# Tuning a helical minibinder against a DUF4878 protein

The starting design is a 64-residue, three-helix minibinder that lies against a mostly helical face of its target, a bacterial DUF4878 domain-containing protein. All structures and binding outcomes here are computed predictions, not measurements.

Target sequence: MKVVTMAGKGRFVFGLLATLALGGLAACDPGPSEVYYSMSTAAEMGDLDGFLAGFTKESQPLIKAQISLSEAYDQKADNPVRQLVFDSVDGVTTEDDSAILEVSSGGRNQKIKMIKTDDGWRIDTKVLAEYWEDLKKNR

Starting design: NERQKEAVEVIKEFMKGYNVSEEEKEKVKELIDQIFKSEEEKRFDLTWEFFVALQRIIEKSKKQ

A model of the two together, with the target as the first chain:
Amino acid sequence: MKVVTMAGKGRFVFGLLATLALGGLAACDPGPSEVYYSMSTAAEMGDLDGFLAGFTKESQPLIKAQISLSEAYDQKADNPVRQLVFDSVDGVTTEDDSAILEVSSGGRNQKIKMIKTDDGWRIDTKVLAEYWEDLKKNR
Amino acid sequence: NERQKEAVEVIKEFMKGYNVSEEEKEKVKELIDQIFKSEEEKRFDLTWEFFVALQRIIEKSKKQ
């Protein structure tokens, strides 16, 4: 527990402090929106490890590979993995071990499916890919 | 171009962690080439196909 203060980055510092306060001494796992917020905040700070921690262990190497492809291509947020980084969570619907997050950034929005694992709520690339494919077919 | 070569190298490093056939490696390389040659309107679909292809490699290797 090290206090880190970064000049000119007040928004990120406040986000980190709020997350730590919520994670007090209760032995409860963070909810799906808390996990998503933490990983999205980490992505905004350039903390790749923090972003990857929101994915299942199996998914992390694929996400790293996809991010590297996007950066090498100079691709904007139109690829699957970049659509996971949004400013706000507008809604959460939780059903047993699944949660659907409605996220938005400016005029863009997306639905993110998360699953509850033994380590907490996580995004799994197989599950997410299947969910997005189902959304396209049902619409 | 040099960015495409960088992407290929990163994806090669990813695949070292799995038992990927030479045929699968060629398929992945071909998808990267298509992405870099594609028109803007096709790029999301091609990068999505690439995402799914990598996911299938992971799943196939685990079932071995």
């Amino acid at each position: 527990m090290k206090v880190v203060t970064m000049a000119g980055k007040g928004r990120f510092v406040f986000g980190l402090l709020a997350t730590l306060a919520l994670g007090g001494l209760a032995a409860c796992d963070p909810g799906p929106s808390e996990v998503y917020y933490s990983m999205s905040t980490a992505a905004e700070m350039g903390d790749l490890d923090g972003f990857l921690a929101g994915f299942t262990k199996e998914s992390q190497p694929l996400i790293k590979a996809q991010i590297s492809l996007s950066e090498a291509y100079d691709q904007k947020a139109d690829n699957p993995v970049r659509q996971l980084v949004f400013d706000s969570v507008d809604g959460v619907t939780t059903e047993d071990d699944s949660a659907i997050l409605e996220v938005s950034s400016g005029g863009r929005n997306q639905k993110i499916k998360m699953i509850k694992t033994d380590d907490g709520w996580r995004i799994d690339t197989k599950v997410l890919a299947e969910y997005w494919e189902d959304l396209k077919k049902n619409r | 171009n040099e960015r495409q070569k960088e992407a290929v190298e990163v994806i090669k490093e990813f695949m070292k962690g799995y038992n990927v056939s030479e045929e699968e490696k060629e398929k992945v390389k071909e998808l990267i080439d298509q992405i870099f040659k594609s028109e803007e309107e096709k790029r999301f679909d091609l990068t999505w196909e690439f995402f799914v292809a990598l996911q299938r490699i992971i799943e196939k290797s685990k079932k071995q």

Binder helix 3 supplies most of the interface, with Phe51 nestled among target Leu62, Ile63, Gln66, Pro80, Thr125 and Ala129. Helix 1 runs along the target from Pro61 to Ala72, and helix 2 meets target Tyr73. This design is the first lead, and each mutant is made from, and compared with, the current lead.

## Mutant 1

Binder arginine 3 goes to methionine and alanine 7 to tyrosine, both in helix 1. Arg3 rests against target Ala72, while Ala7 only grazes target Leu69 and Ala72.

Predicted affinity decreases. Met3 moves to target Gln75, and Tyr7 lies over target Ser68, Leu69 and Ala72, hydrogen-bonding to the Ala65 backbone. Binder Val10 loses target Ser68, so the bulky ring may displace existing packing.

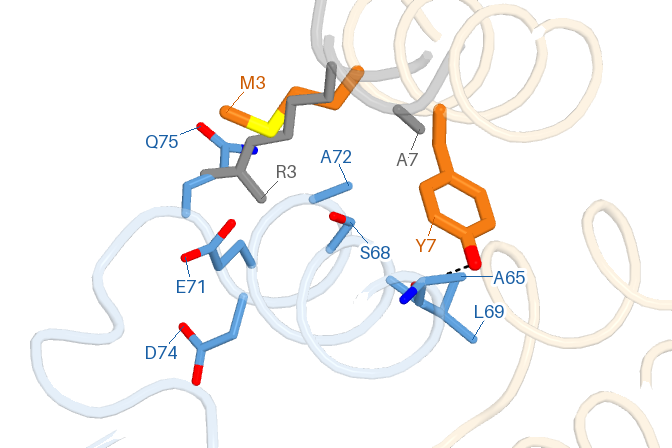
Arg3 to Met and Ala7 to Tyr near target Ala65, Ala72 and Gln75, with old side chains gray, new ones orange and target residues blue. The close-ups each come from a single predicted structure, whose polar contacts are dashed; only those that persist from model to model count as bonds in the text.

## Mutant 2

In binder helix 3, phenylalanine 44 and tryptophan 48 each change to methionine. Phe44 contacts target Asp78 and Gln83, and Trp48 contacts target Pro80.

The mutant scores about level with the current lead, which stays. Met44 finds target Phe86, and Met48 reaches target Gln110 and Trp132. The flexible chains seem to trade one set of contacts for a comparable one.

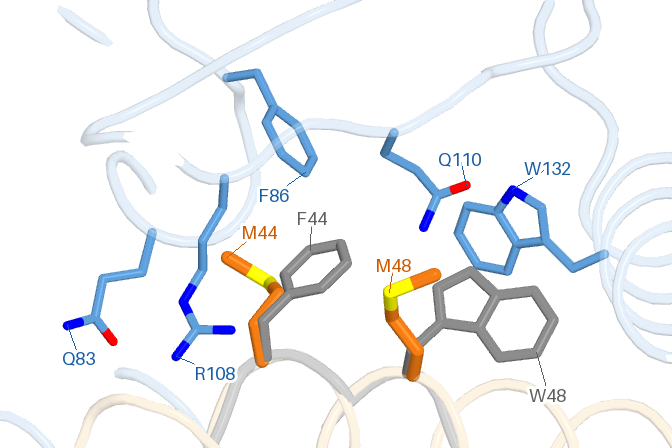
Phe44 and Trp48 to Met near target Gln83, Phe86 and Trp132, with the old binder overlaid on the new pose.

## Mutant 3

The binder substitutions are phenylalanine 14 to methionine and glutamine 55 to asparagine. Phe14, in helix 1, covers target Pro61, Leu62 and Ala65. Gln55, in helix 3, touches target Leu62 and Lys126 and hydrogen-bonds to Thr125.

Predicted binding is weaker. Asn55 keeps that hydrogen bond and adds one to the target Lys126 backbone, but Met14 retains only target Pro61. Both let go of target Leu62, suggesting a cost in hydrophobic packing.

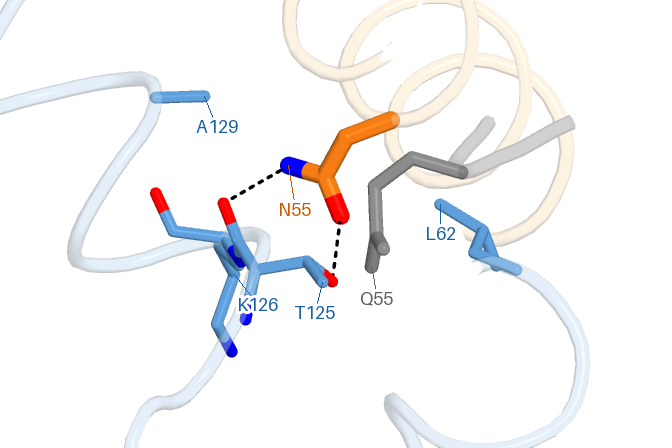
Gln55 to Asn beside target Leu62, Thr125, Lys126 and Ala129.

## Mutant 4

Binder serine 38 changes to phenylalanine and isoleucine 58 to valine. Ser38 sits in a loop without lasting target contact, whereas Ile58, in helix 3, leans on target Glu58 and Leu62.

Predicted affinity is essentially unchanged, and neither substitution is kept. Phe38 does not engage the target, and Val58 merely brushes target Leu62, so some packing at position 58 appears dispensable.

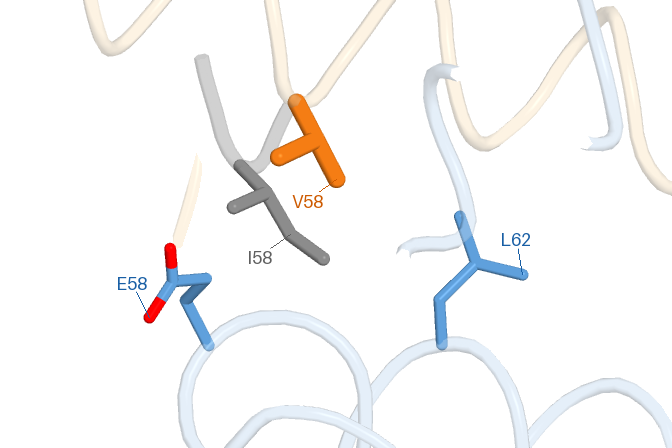
Ile58 to Val next to target Glu58 and Leu62.

## Mutant 5

Each binder helix takes a substitution: isoleucine 11 to valine, isoleucine 32 to threonine and glutamine 55 to serine. Ile11 grazes target Ala65, Ile32 has no consistent target partner, and Gln55 hydrogen-bonds to target Thr125.

This mutant scores far below the current lead and cannot be placed reliably. Serine may be too short to replace Gln55, or losing the isoleucines may loosen the helical bundle.

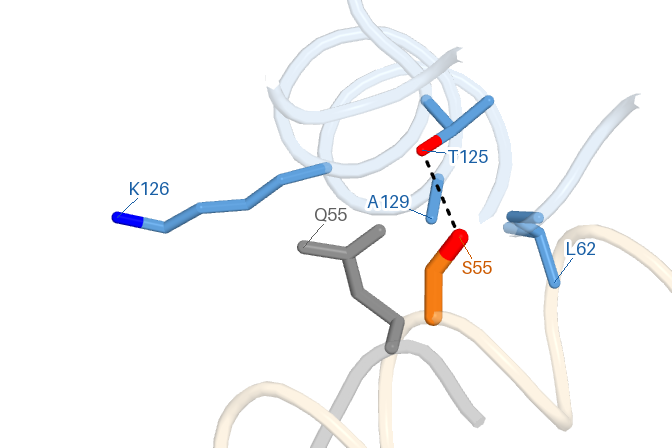
Gln55 to Ser with target Leu62, Thr125 and Lys126.

## Mutant 6

Binder phenylalanine 36 goes to glycine and phenylalanine 51 to valine. Phe36, in helix 2, lies against target Tyr73, and Phe51 fills the central site between target Leu62, Pro80 and Ala129.

Predicted binding stays about the same, and the current lead stands. Gly36 hardly reaches target Tyr73, while Val51 keeps target Leu62, Gln66 and Thr125. The binder shifts, bringing its Ile32 onto target Leu69 and Tyr73, which may compensate for the missing rings.

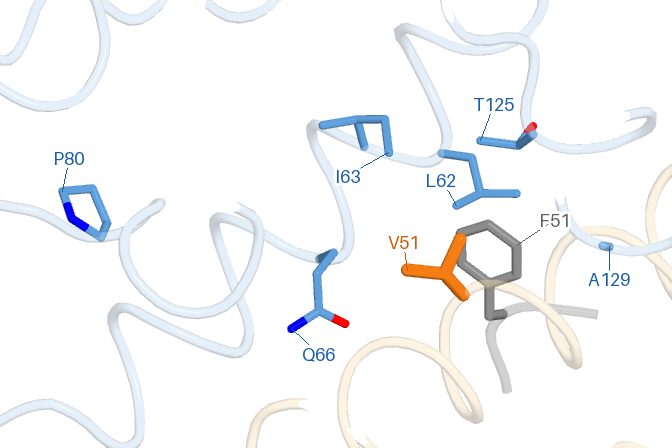
Phe51 to Val among target Leu62, Gln66, Pro80 and Thr125.

## Mutant 7

The binder changes are arginine 3 to threonine and glutamate 59 to tryptophan. Arg3 touches target Ala72, and Glu59, in helix 3, forms a salt bridge with target Lys126.

Predicted affinity decreases, and the binding geometry becomes uncertain. Tryptophan cannot form the salt bridge and threonine is less suited to a helix than arginine, so either could contribute.

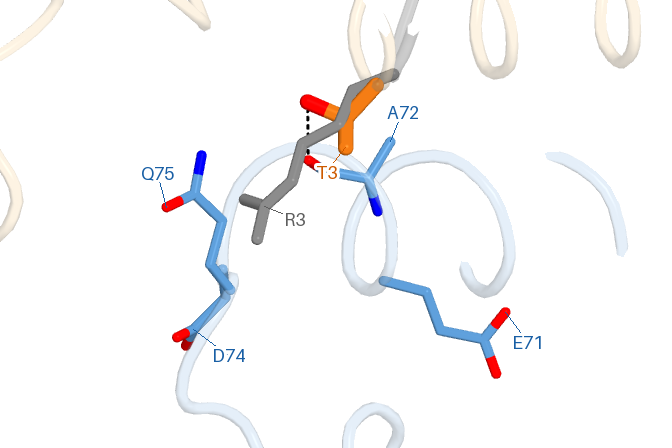
Arg3 to Thr near target Glu71, Ala72 and Gln75.

## Mutant 8

Binder serine 38 changes to methionine and leucine 54 to alanine. Ser38 has no steady partner on the target, while Leu54, in helix 3, presses against target Leu62.

Predicted binding is much weaker, with no dependable placement. Lost hydrophobic cover on target Leu62 is a plausible cause, especially as position 38 accepts phenylalanine in mutant 4, though Ala54 is not tested alone.

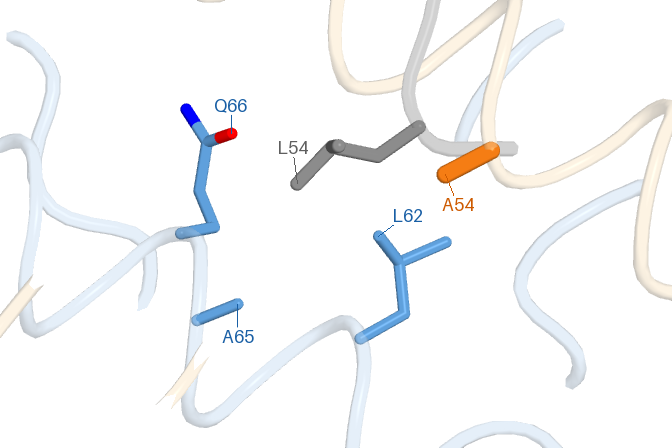
Leu54 to Ala facing target Leu62, Ala65 and Gln66.

## Mutant 9

Binder arginine 3 goes to lysine and tyrosine 18 to phenylalanine. Arg3 contacts target Ala72, and Tyr18, in a loop, skims target Glu58 and Pro61.

Predicted affinity increases, making this the current lead. Lys3 stays on target Ala72, Phe18 remains marginal, and binder Asp45 gains a salt bridge to target Arg139. The contacts at the substituted positions do not explain the gain.

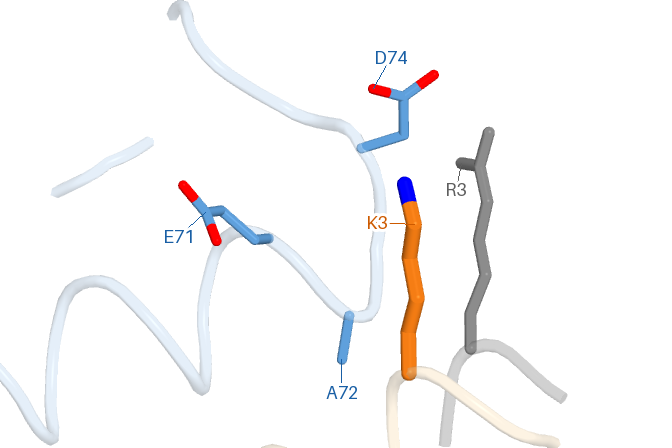
Arg3 to Lys beside target Glu71, Ala72 and Asp74.

## Mutant 10

The binder substitutions are phenylalanine 14 to valine and arginine 56 to lysine. In the current lead, Phe14 covers target Pro61 and Leu62, and Arg56, in helix 3, forms a salt bridge with target Glu133.

The result scores far below that lead. Lys56 preserves the bridge, but Val14 reaches only target Pro61, and binder Asp45 loses its bridge. As in mutant 3, a smaller residue 14 probably leaves the hydrophobic patch poorly covered.

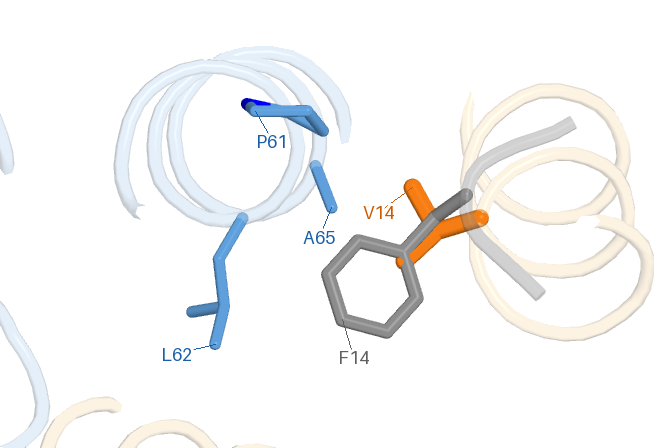
Phe14 to Val over target Pro61, Leu62 and Ala65.

## Mutant 11

Binder glutamine 55 changes to glutamate and isoleucine 58 to leucine. Gln55 sits against target Thr125, Lys126 and Ala129, and Ile58 against target Leu62.

Little changes in predicted affinity, so the current lead remains. Glu55 keeps those neighbors and hydrogen-bonds to target Thr125 and the Lys126 backbone, while Leu58 turns to target Glu58. Similar size likely makes both acceptable replacements.

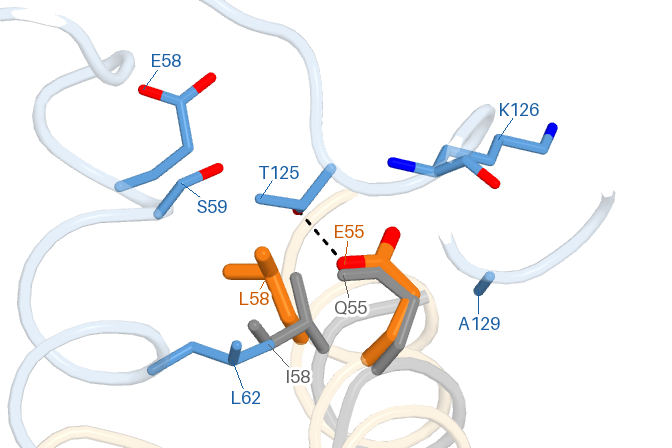
Gln55 to Glu and Ile58 to Leu with target Glu58, Leu62, Thr125 and Lys126.

## Mutant 12

In binder helix 3, aspartate 45 goes to tryptophan and threonine 47 to serine. Asp45 touches target Trp132 and pairs with Arg139, while Thr47 makes a backbone hydrogen bond to target Gln66.

The pair scores on a par with the current lead and is not adopted. Trp45 still contacts target Trp132, and Ser47 adds a hydrogen bond to target Tyr73. The lost salt bridge may be either minor or compensated.

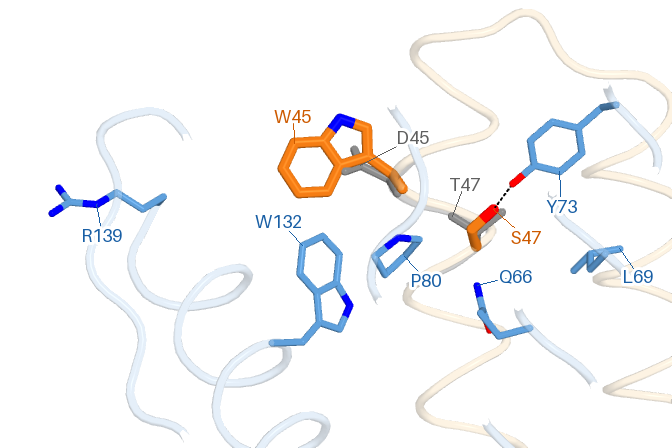
Asp45 to Trp and Thr47 to Ser near target Gln66, Tyr73, Trp132 and Arg139.

## Mutant 13

Binder lysine 3 changes to methionine and phenylalanine 44 to isoleucine. Lys3 rests on target Ala72, and Phe44 now only brushes target Asp78 and Gln83.

Predicted affinity decreases sharply. Met3 adds target Gln75 and Ile44 makes only glancing contacts. The binder shifts, and its Ile35 and Phe51 lose target Leu69 and Ala129, respectively. Removing a positive charge near acidic target Glu71 and Asp74 may hurt, as may a β-branched residue in helix 3.

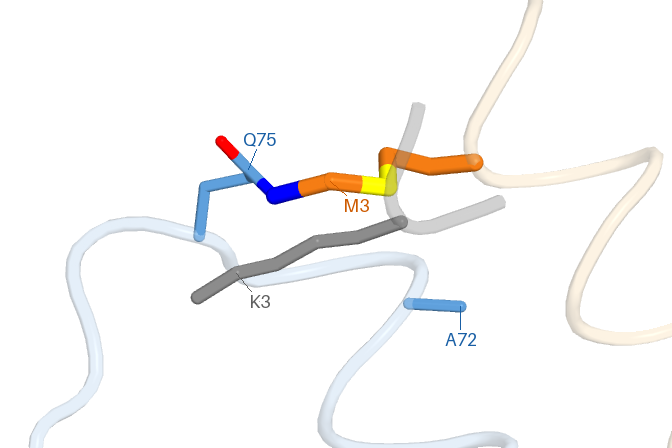
Lys3 to Met near target Ala72 and Gln75, with the old binder overlaid on the new pose.

## Mutant 14

The binder changes are isoleucine 35 to valine, phenylalanine 44 to lysine and lysine 62 to histidine. Ile35, in helix 2, contacts target Leu69 and Tyr73. Phe44 grazes target Asp78 and Gln83, and Lys62, in helix 3, forms a salt bridge with target Glu58.

Predicted binding holds about steady, and the current lead is retained. Val35 keeps both partners, Lys44 meets target Asp78, and His62 hydrogen-bonds to target Glu58. Each site seems to receive compatible chemistry.

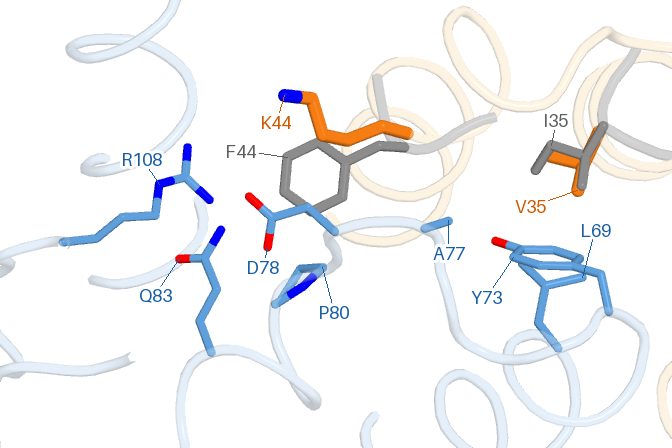
Ile35 to Val and Phe44 to Lys with target Leu69, Tyr73 and Asp78.

## Mutant 15

Binder phenylalanine 18 returns to tyrosine, and isoleucine 35 goes to arginine. Phe18 skims target Glu58, while Ile35 lies against target Leu69 and Tyr73.

The mutant scores far below the current lead, and its position on the target is unresolved. Since Tyr18 is compatible with the starting pose, the likelier problem is a long, charged arginine on a hydrophobic patch.

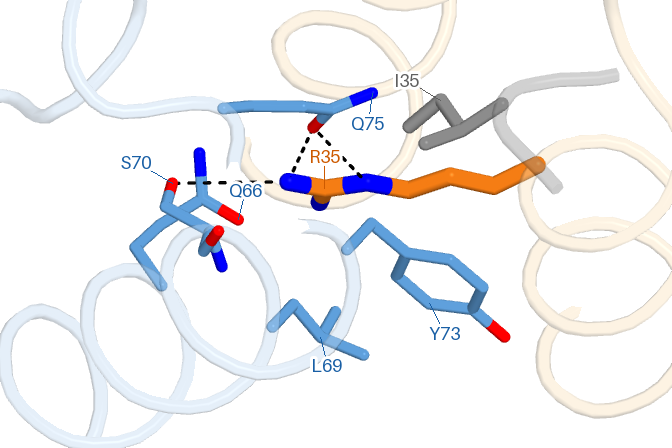
Ile35 to Arg near target Gln66, Leu69 and Tyr73.

## Mutant 16

Binder glutamine 4 and arginine 43 each change to valine. Gln4, in helix 1, scarcely reaches target Ala72, and Arg43, in helix 3, lies along target Tyr73.

Predicted binding is stronger, and both valines pass into the current lead. Val4 remains peripheral and Val43 keeps target Tyr73, although binder Ile35 loses target Leu69. A compact nonpolar group may suit the tyrosine ring, but the contacts offer no clear explanation.

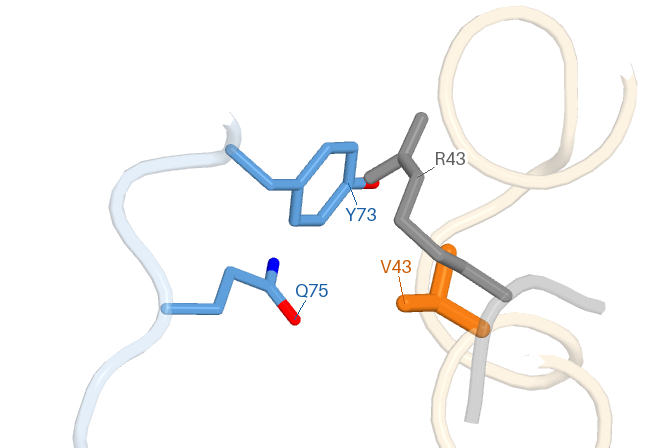
Arg43 to Val beside target Tyr73 and Gln75.

## Mutant 17

Binder helix 3 takes glutamate 40 to asparagine, phenylalanine 44 to leucine and threonine 47 to alanine. Glu40 sits near the like-charged target Asp78, and Phe44 now contacts target Asp78, Asn79 and Gln83. Thr47 touches target Pro80 and makes a backbone hydrogen bond to Gln66.

The mutant scores above the current lead and replaces it. Asn40 meets target Gln75, Leu44 keeps the ring's partners, and Ala47 holds target Pro80 without the hydrogen bond. Relief of charge repulsion is a reasonable inference, though no substitution is isolated.

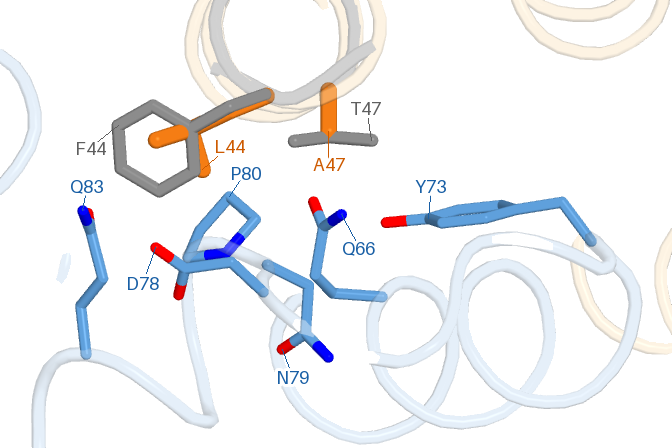
Phe44 to Leu and Thr47 to Ala near target Asp78, Pro80 and Gln83, with the old binder overlaid on the new pose.

## Mutant 18

In binder helix 1, lysine 3 goes to isoleucine and isoleucine 11 to alanine. Lys3 contacts target Ala72, and Ile11 lightly touches target Ala65.

Predicted affinity decreases greatly, and no reliable pose emerges. The lost charge may matter, or shrinking Ile11 may weaken the binder's own core.

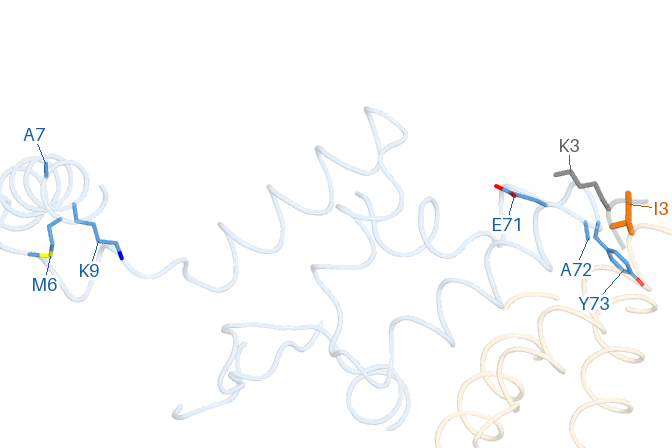
Lys3 to Ile near target Glu71, Ala72 and Tyr73.

## The final design and what the target wants

Mutant 17 is the best design overall, scoring far above the start with a confidently predicted interface. It carries Lys3, Val4, Phe18, Asn40, Val43, Leu44 and Ala47.

Final sequence: NEKVKEAVEVIKEFMKGFNVSEEEKEKVKELIDQIFKSENEKVLDLAWEFFVALQRIIEKSKKQ

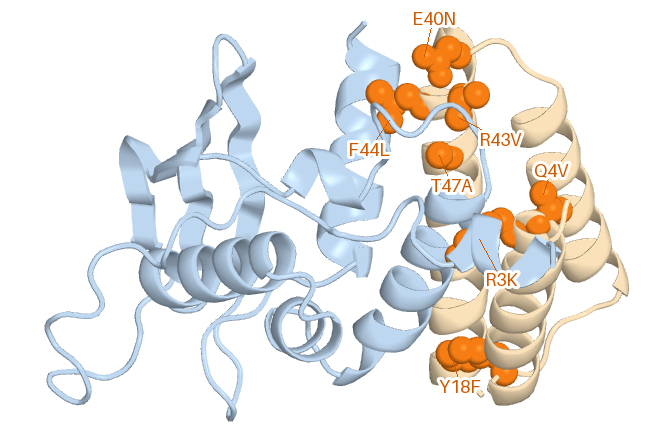
The final complex, with the target pale blue, the binder pale orange and side chains that differ from the start as orange spheres.

Because every mutant combines substitutions, preferences at single positions are inferences. The predictions favor large hydrophobic side chains at binder positions 14 and 54, covering target Leu62, and nonpolar ones at 35 and 43, against target Tyr73. Binder Phe51 occupies the center, though valine is tolerated in a shifted pose. Along the target loop from Gln75 to Pro80, the favored binder combination is the uncharged Asn40, Leu44 and Ala47.

Among polar binder positions, the predictions favor a positive charge at 3 and glutamine or glutamate at 55, reaching target Thr125. Binder Glu49, Arg56, Glu59 and Lys62 complement target Lys136, Glu133, Lys126 and Glu58, respectively, while binder positions 45 and 58 allow some variation.

The binder changes to avoid are those that accompany weaker predicted binding: shrinking positions 11, 14, 54 or 55, removing the charge at 3, putting arginine at 35, and placing a bulky aromatic at 7 or 59.